Researcher: The target is a PDZ domain-containing protein from Archelosauria: LVYNIISYSKVTDDSQLQEVDICIPHADVTSNLTLIEAAGQICVSYWKGPYRLGCIFHHGDHIVAVNDLRTQSIDEVSLFVSRSMRKEVKLTVRRIPDSDIFHIKGCSCS

The starting design is an 86-residue minibinder: SLREMLQGLLAILEIHYGELPGYQRLSDEAMSARSNREIRRAFRKFVREVEAAGEDARMARKVYRYLLRILARMEAAEAEAEQANQ

Structure prediction before any mutation:
């Protein structure tokens, strides 16, 4: 008990976001994912991917990289996705802790 | 960081309520706050404004409850760290 609390409390900031790598098919990025800029971040506003992928995005997720290339704008995300020749695209997002309570519109999981 | 966390929460509120005049004030107050008390006050005030505007406030209340939990966790962790220094 104390060990688990101390492990997370020894992180310098309890509000520290998690960095999550999400690999999804290239076609799903282009067809089923919508991004907007909000509060200075590149945010997911809509995700309706195939059911087998589920609700892999949460409100508050913001994209920081595509295929490990840092992105600062939606235009850069779009450019890096369009230049990718891979079958899957890796999106790196920073995620609010315990954010599963913030469901993205369009997601088929509950 | 708390700042990045606040940006994430503000992004959720911008997506749902960004057309309300109080959103920009909330954003300014939260990002310039000097204490957790000021942050709580800014978000609670915004929830009241969403309700007063007749909008669906469920997301605003959810964000506010989440903010309260996170700030409480940070305050508890700070209290523990102060005791460990003795």
């Amino acid at each position: 008990l104390v060990y688990n609390i101390i492990s997370y409390s020894k992180v310098t900031d309890d509000s520290q976001l998690q960095e999550v790598d999400i690999c999804i098919p290239h076609a799903d990025v282009t067809s089923n994912l919508t991004l907007i800029e909000a509060a200075g971040q590149i945010c997911v506003s809509y995700w309706k991917g195939p059911y087998r992928l589920g609700c892999i995005f949460h409100h508050g997720d913001h994209i920081v990289a595509v295929n490990d290339l840092r992105t600062q704008s939606i235009d850069e995300v779009s450019l890096f996705v369009s230049r990718s020749m891979r079958k899957e695209v890796k999106l790196t997002v920073r995620r609010i802790p315990d954010s599963d309570i913030f469901h993205i519109k369009g997601c088929s999981c509950s | 960081s708390l700042r990045e966390m606040l940006q994430g929460l503000l992004a959720i509120l911008e997506i749902h309520y960004g057309e309300l005049p109080g959103y920009q004030r909330l954003s300014d107050e939260a990002m310039s706050a000097r204490s957790n008390r000021e942050i709580r006050r800014a978000f609670r005030k915004f929830v009241r404004e969403v309700e007063a505007a007749g909008e669906d406030a469920r997301m605003a209340r959810k964000v506010y409850r989440y903010l309260l939990r996170i700030l409480a966790r940070m305050e508890a962790a700070e209290a523990e760290a102060e005791q460990a220094n003795q």

How does it sit?

Modeller: All structures and outcomes here are computed predictions, with nothing measured at the bench. In the binder's helix 1, E4 pairs with target R94, while M5, I12, I15 and H16 lie against target L17, G60, I36 and H59, respectively. In helix 4, M59, K62, V63 and Y66 gather around target F102.

Researcher: What does E80→A do in helix 4?

Modeller: It is predicted to be harmless. Neither residue keeps contact with the target, and the starting design remains our reference.

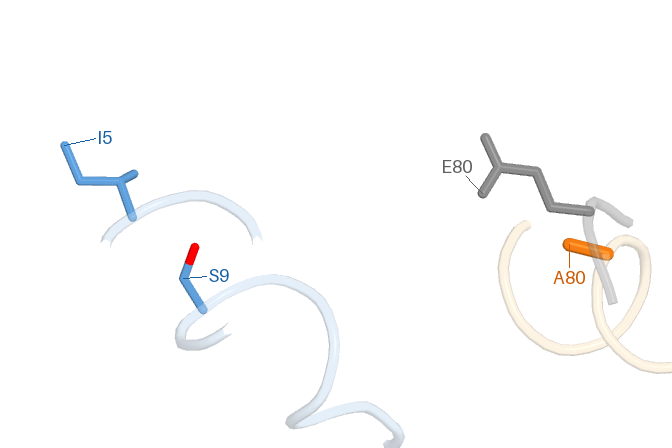
E80→A, with the old side chain gray, the new one orange, and target I5 and S9 blue. Only one of the repeated predictions is pictured each time, with dashes for its possible hydrogen bonds; a bond that most other predictions lack is treated as absent in the text.

Researcher: And E4→K with Y66→W?

Modeller: The modelled interaction gets weaker. Lysine replaces the salt bridge to target R94 with a like charge, a plausible cost. Tryptophan keeps the hydrogen bond to target P97's backbone, but its effect can't be separated from lysine's.

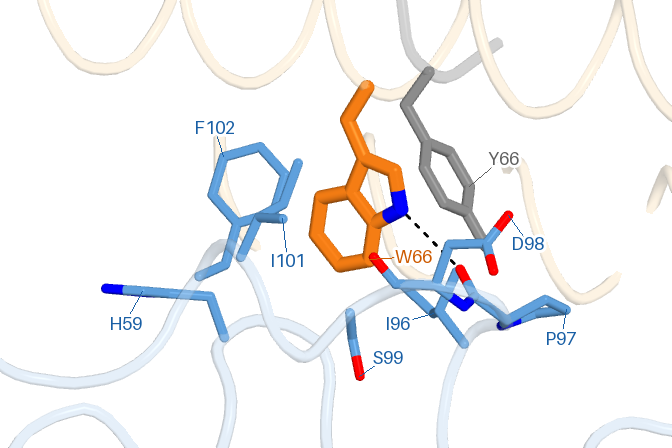
Y66→W beside target I96, P97 and F102.

Researcher: What about E4→D with A11→G, both in helix 1?

Modeller: This mutant is more likely to bind, by the model, and becomes the reference. The shorter aspartate keeps the bridge to target R94 but loses target H62, while glycine only grazes target A38. These thinner contacts don't explain the gain.

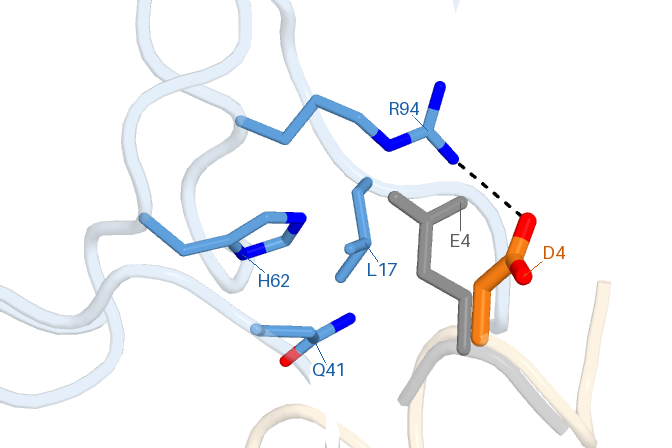
E4→D near target L17, H62 and R94.

Researcher: G8→T in helix 1, with M74→E in helix 4?

Modeller: The pair is predicted to be helpful, and both swaps carry forward. Threonine rests against target G60 and I96, which glycine hardly reaches, so it may fill a small gap. Position 74 loses its contact with target S15.

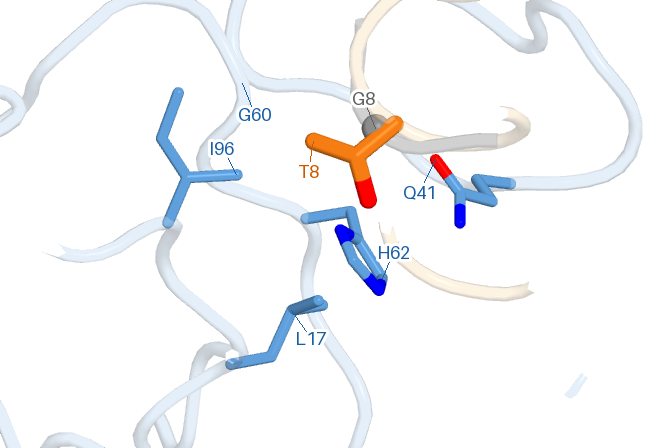
G8→T beside target G60 and I96.

Researcher: How does M59→F fare?

Modeller: It is predicted to be harmful. Both side chains meet target H59 and F102, so the contacts offer no clear cause. Flexible methionine may fit there more easily than a rigid ring.

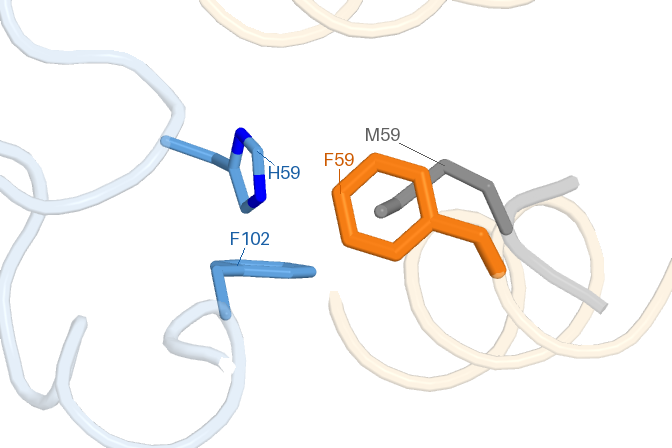
M59→F with target H59 and F102.

Researcher: And T8→L?

Modeller: The modelled interaction gets much weaker. Leucine adds contacts with target L17 and Q41, but binder M5 loses target P97, and binder K62 stops packing against target I101. The extra bulk may push the binder out of its seat.

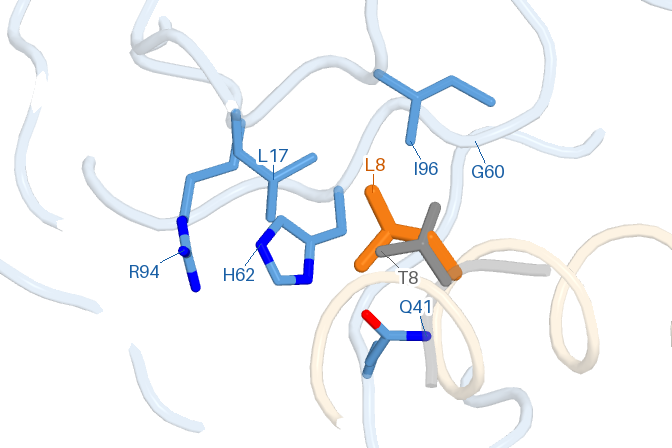
T8→L among target L17, Q41, G60 and I96.

Researcher: What happens with E74→K?

Modeller: Predicted binding is about the same, so the reference keeps glutamate. Lysine just brushes target S15, and charge seems to matter little at this edge.

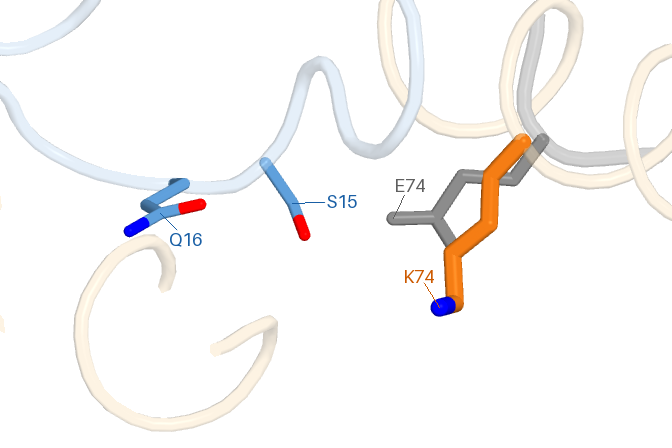
E74→K near target S15 and Q16.

Researcher: R73→V, in helix 4?

Modeller: The modelled interaction gets stronger, making this the reference. Arginine's salt bridge to target D98 disappears and valine makes no lasting contact, which leaves the improvement unexplained.

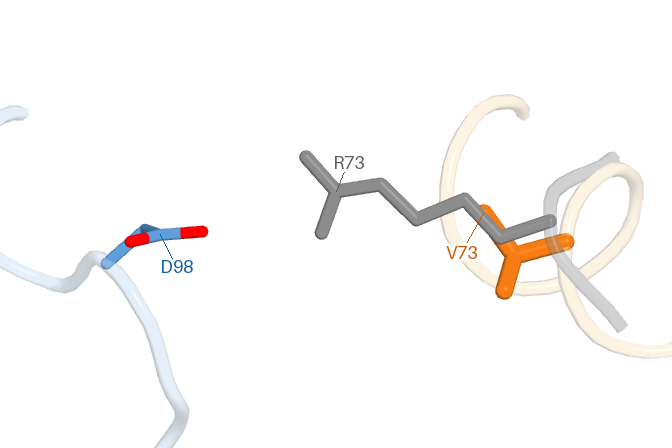
R73→V with target D98.

Researcher: What does I15→A do?

Modeller: By the model, this mutant is less likely to bind. Isoleucine lies against target strand residues I36 and S45, whereas alanine only skims target I36 and A38. It probably leaves a hydrophobic patch poorly covered.

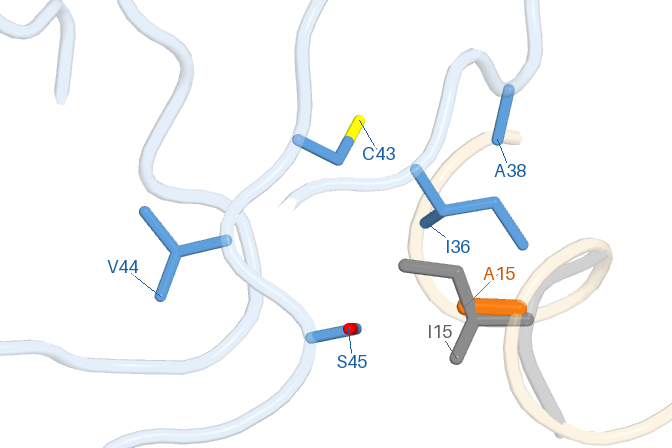
I15→A beside target I36, A38 and S45.

Researcher: And L9→H with I12→V, in helix 1?

Modeller: They are predicted to be very harmful, and the model cannot place the binder reliably. In the reference, I12 covers target H59, G60 and F102, and L9 sits near target I96. Shortening one and making the other polar may spoil this packing, though either swap could be responsible.

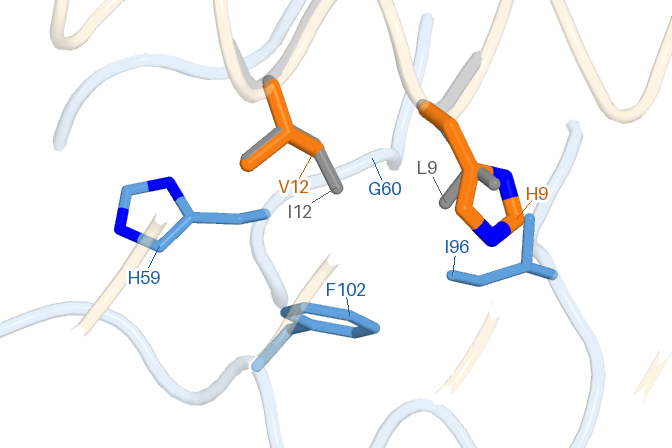
I12→V and L9→H, laid onto the reference's pose, with target H59, G60, I96 and F102.

Researcher: How about H16→M with M59→V?

Modeller: The modelled interaction becomes far weaker. Both original residues press against target H59, and M59 also meets target F102. The new methionine hardly reaches H59 and the short valine loses steady contact, so the cost may come from loosening both helices at once.

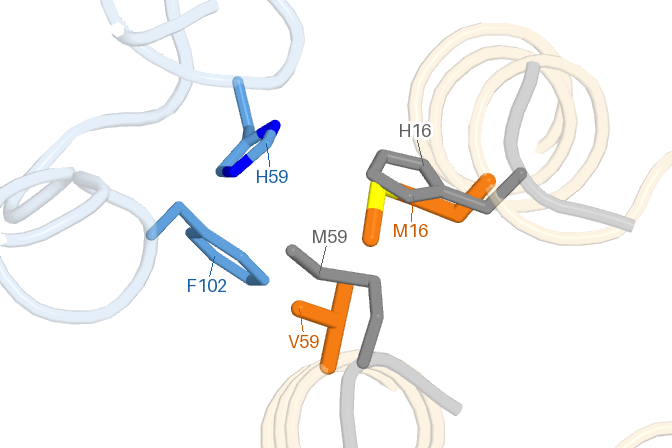
M59→V and H16→M with target H59 and F102.

Researcher: M5→W with H16→S?

Modeller: Binding is much less likely, by the model. Tryptophan keeps methionine's partners and adds a hydrogen bond to target S15's backbone, while serine loses target H59. That again suggests binder H16 matters, although tryptophan's bulk could also hurt.

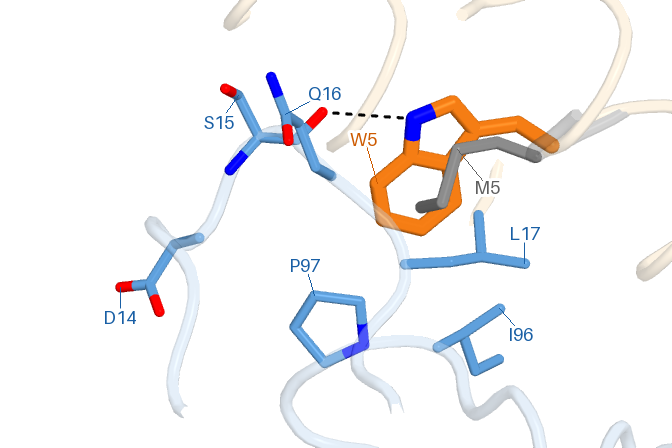
M5→W among target S15, L17, I96 and P97.

Researcher: What about T8→G with E80→A?

Modeller: This pair is predicted to be harmful. Glycine gives up the packing against target G60 and I96, and binder Q7 loses its hold on target A39 and Q41. Since E80→A alone looks harmless in the starting design, losing threonine is the likely cause.

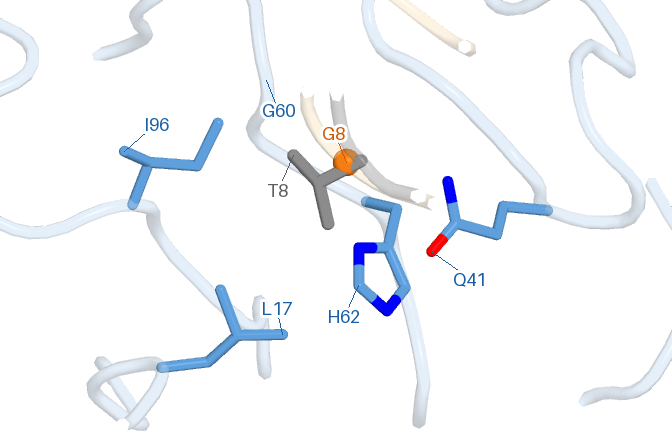
T8→G near target Q41, G60 and I96.

Researcher: And T8→Y with H16→K?

Modeller: The mutant is far less likely to bind, by the model, with no trustworthy placement to read contacts from. Tyrosine may be too large for threonine's space by target G60 and I96, as leucine seems to be. Lysine may also be a poor substitute against target H59.

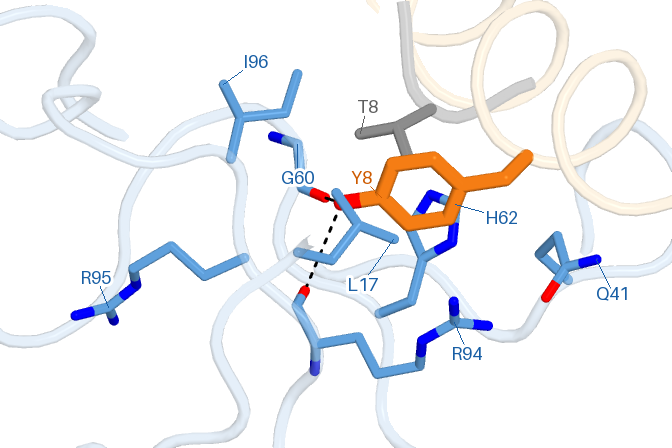
T8→Y with target L17, Q41, G60 and I96.

Researcher: What do K62→L and Y66→F do together?

Modeller: They weaken the modelled interaction. Both positions keep their packing partners, but the hydrogen bonds to the backbone of target I101 and P97 vanish, because neither new side chain has a donor. Hydrophobic contact alone apparently falls short here.

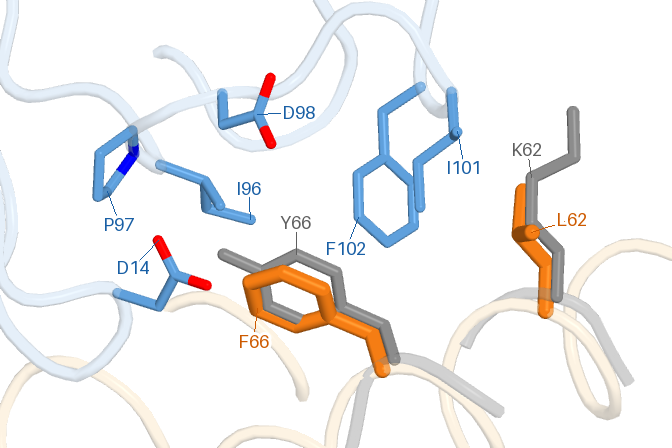
Y66→F and K62→L beside target I96, P97, I101 and F102.

Researcher: S1→N at the binder's tip, with K62→E?

Modeller: The combination is predicted to be very harmful. Asparagine gains a backbone-to-backbone hydrogen bond with target S15. Glutamate cannot donate lysine's bond to target I101 and scarcely reaches I101 or F102. That seems the likelier cause, though it isn't isolated.

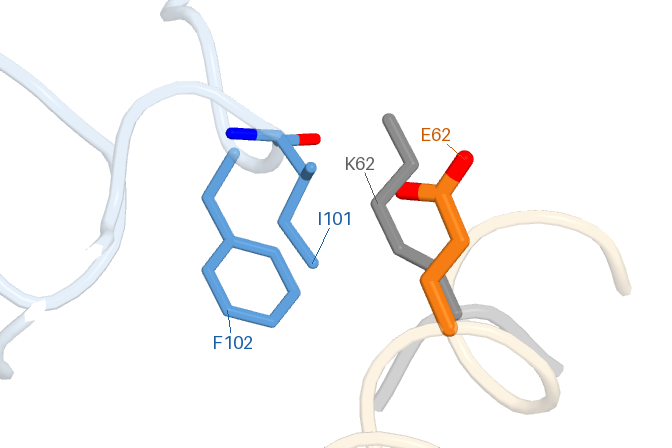
K62→E with target I101 and F102.

Researcher: And M59→Y with V63→A?

Modeller: The modelled interaction gets much weaker. Tyrosine keeps target H59 and F102 and adds a hydrogen bond to target H103's backbone, while alanine loses most of valine's contact with F102. Both may contribute, since phenylalanine at binder position 59 is also disfavored.

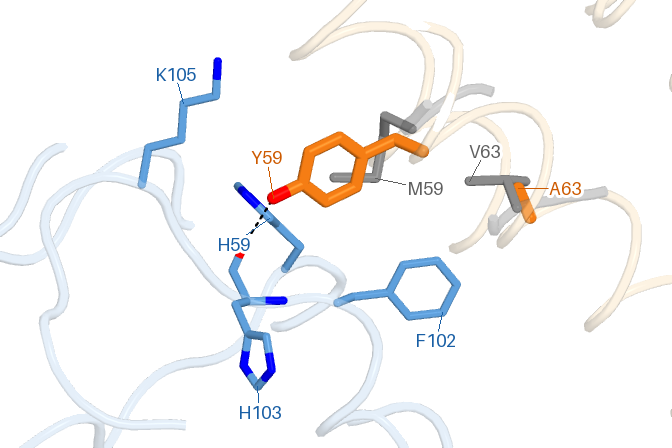
M59→Y and V63→A near target H59, F102 and H103.

Researcher: Which design comes out best overall?

Modeller: The one carrying E4→D, G8→T, A11→G, R73→V and M74→E, which the model finds far more likely to bind than the start, with a confidently predicted interface: SLRDMLQTLLGILEIHYGELPGYQRLSDEAMSARSNREIRRAFRKFVREVEAAGEDARMARKVYRYLLRILAVEEAAEAEAEQANQ

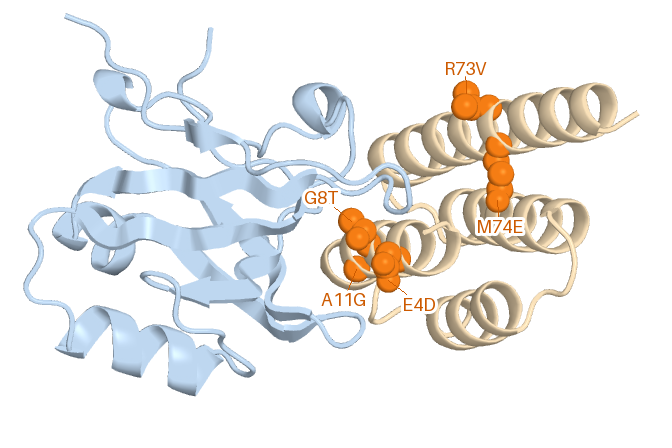
The final complex, with the target pale blue, the binder pale orange, and side chains that differ from the start as orange spheres.

Researcher: So what does this target want from a binder?

Modeller: On helix 1, the predictions favor an acid at position 4 facing target R94, and a compact threonine at 8 against target G60 and I96, where glycine seems too small and leucine too large. Position 15 favors isoleucine's hydrophobic bulk over target I36. Paired swaps also suggest keeping binder M5, L9, I12 and H16.

On helix 4, they favor methionine at 59 against target H59 and F102. Paired swaps point to valine at 63, also against F102, and to side chains at 62 and 66 that both pack and donate hydrogen bonds to the target's backbone. Positions 74 and 80 look tolerant, and 73 needs no salt bridge; in the final design, binder R69 pairs with target D98.

They argue against bulk at 8, rings at 59 and, less certainly, reversed charges at 4 or 62. Added contacts alone are no guarantee of stronger predicted binding.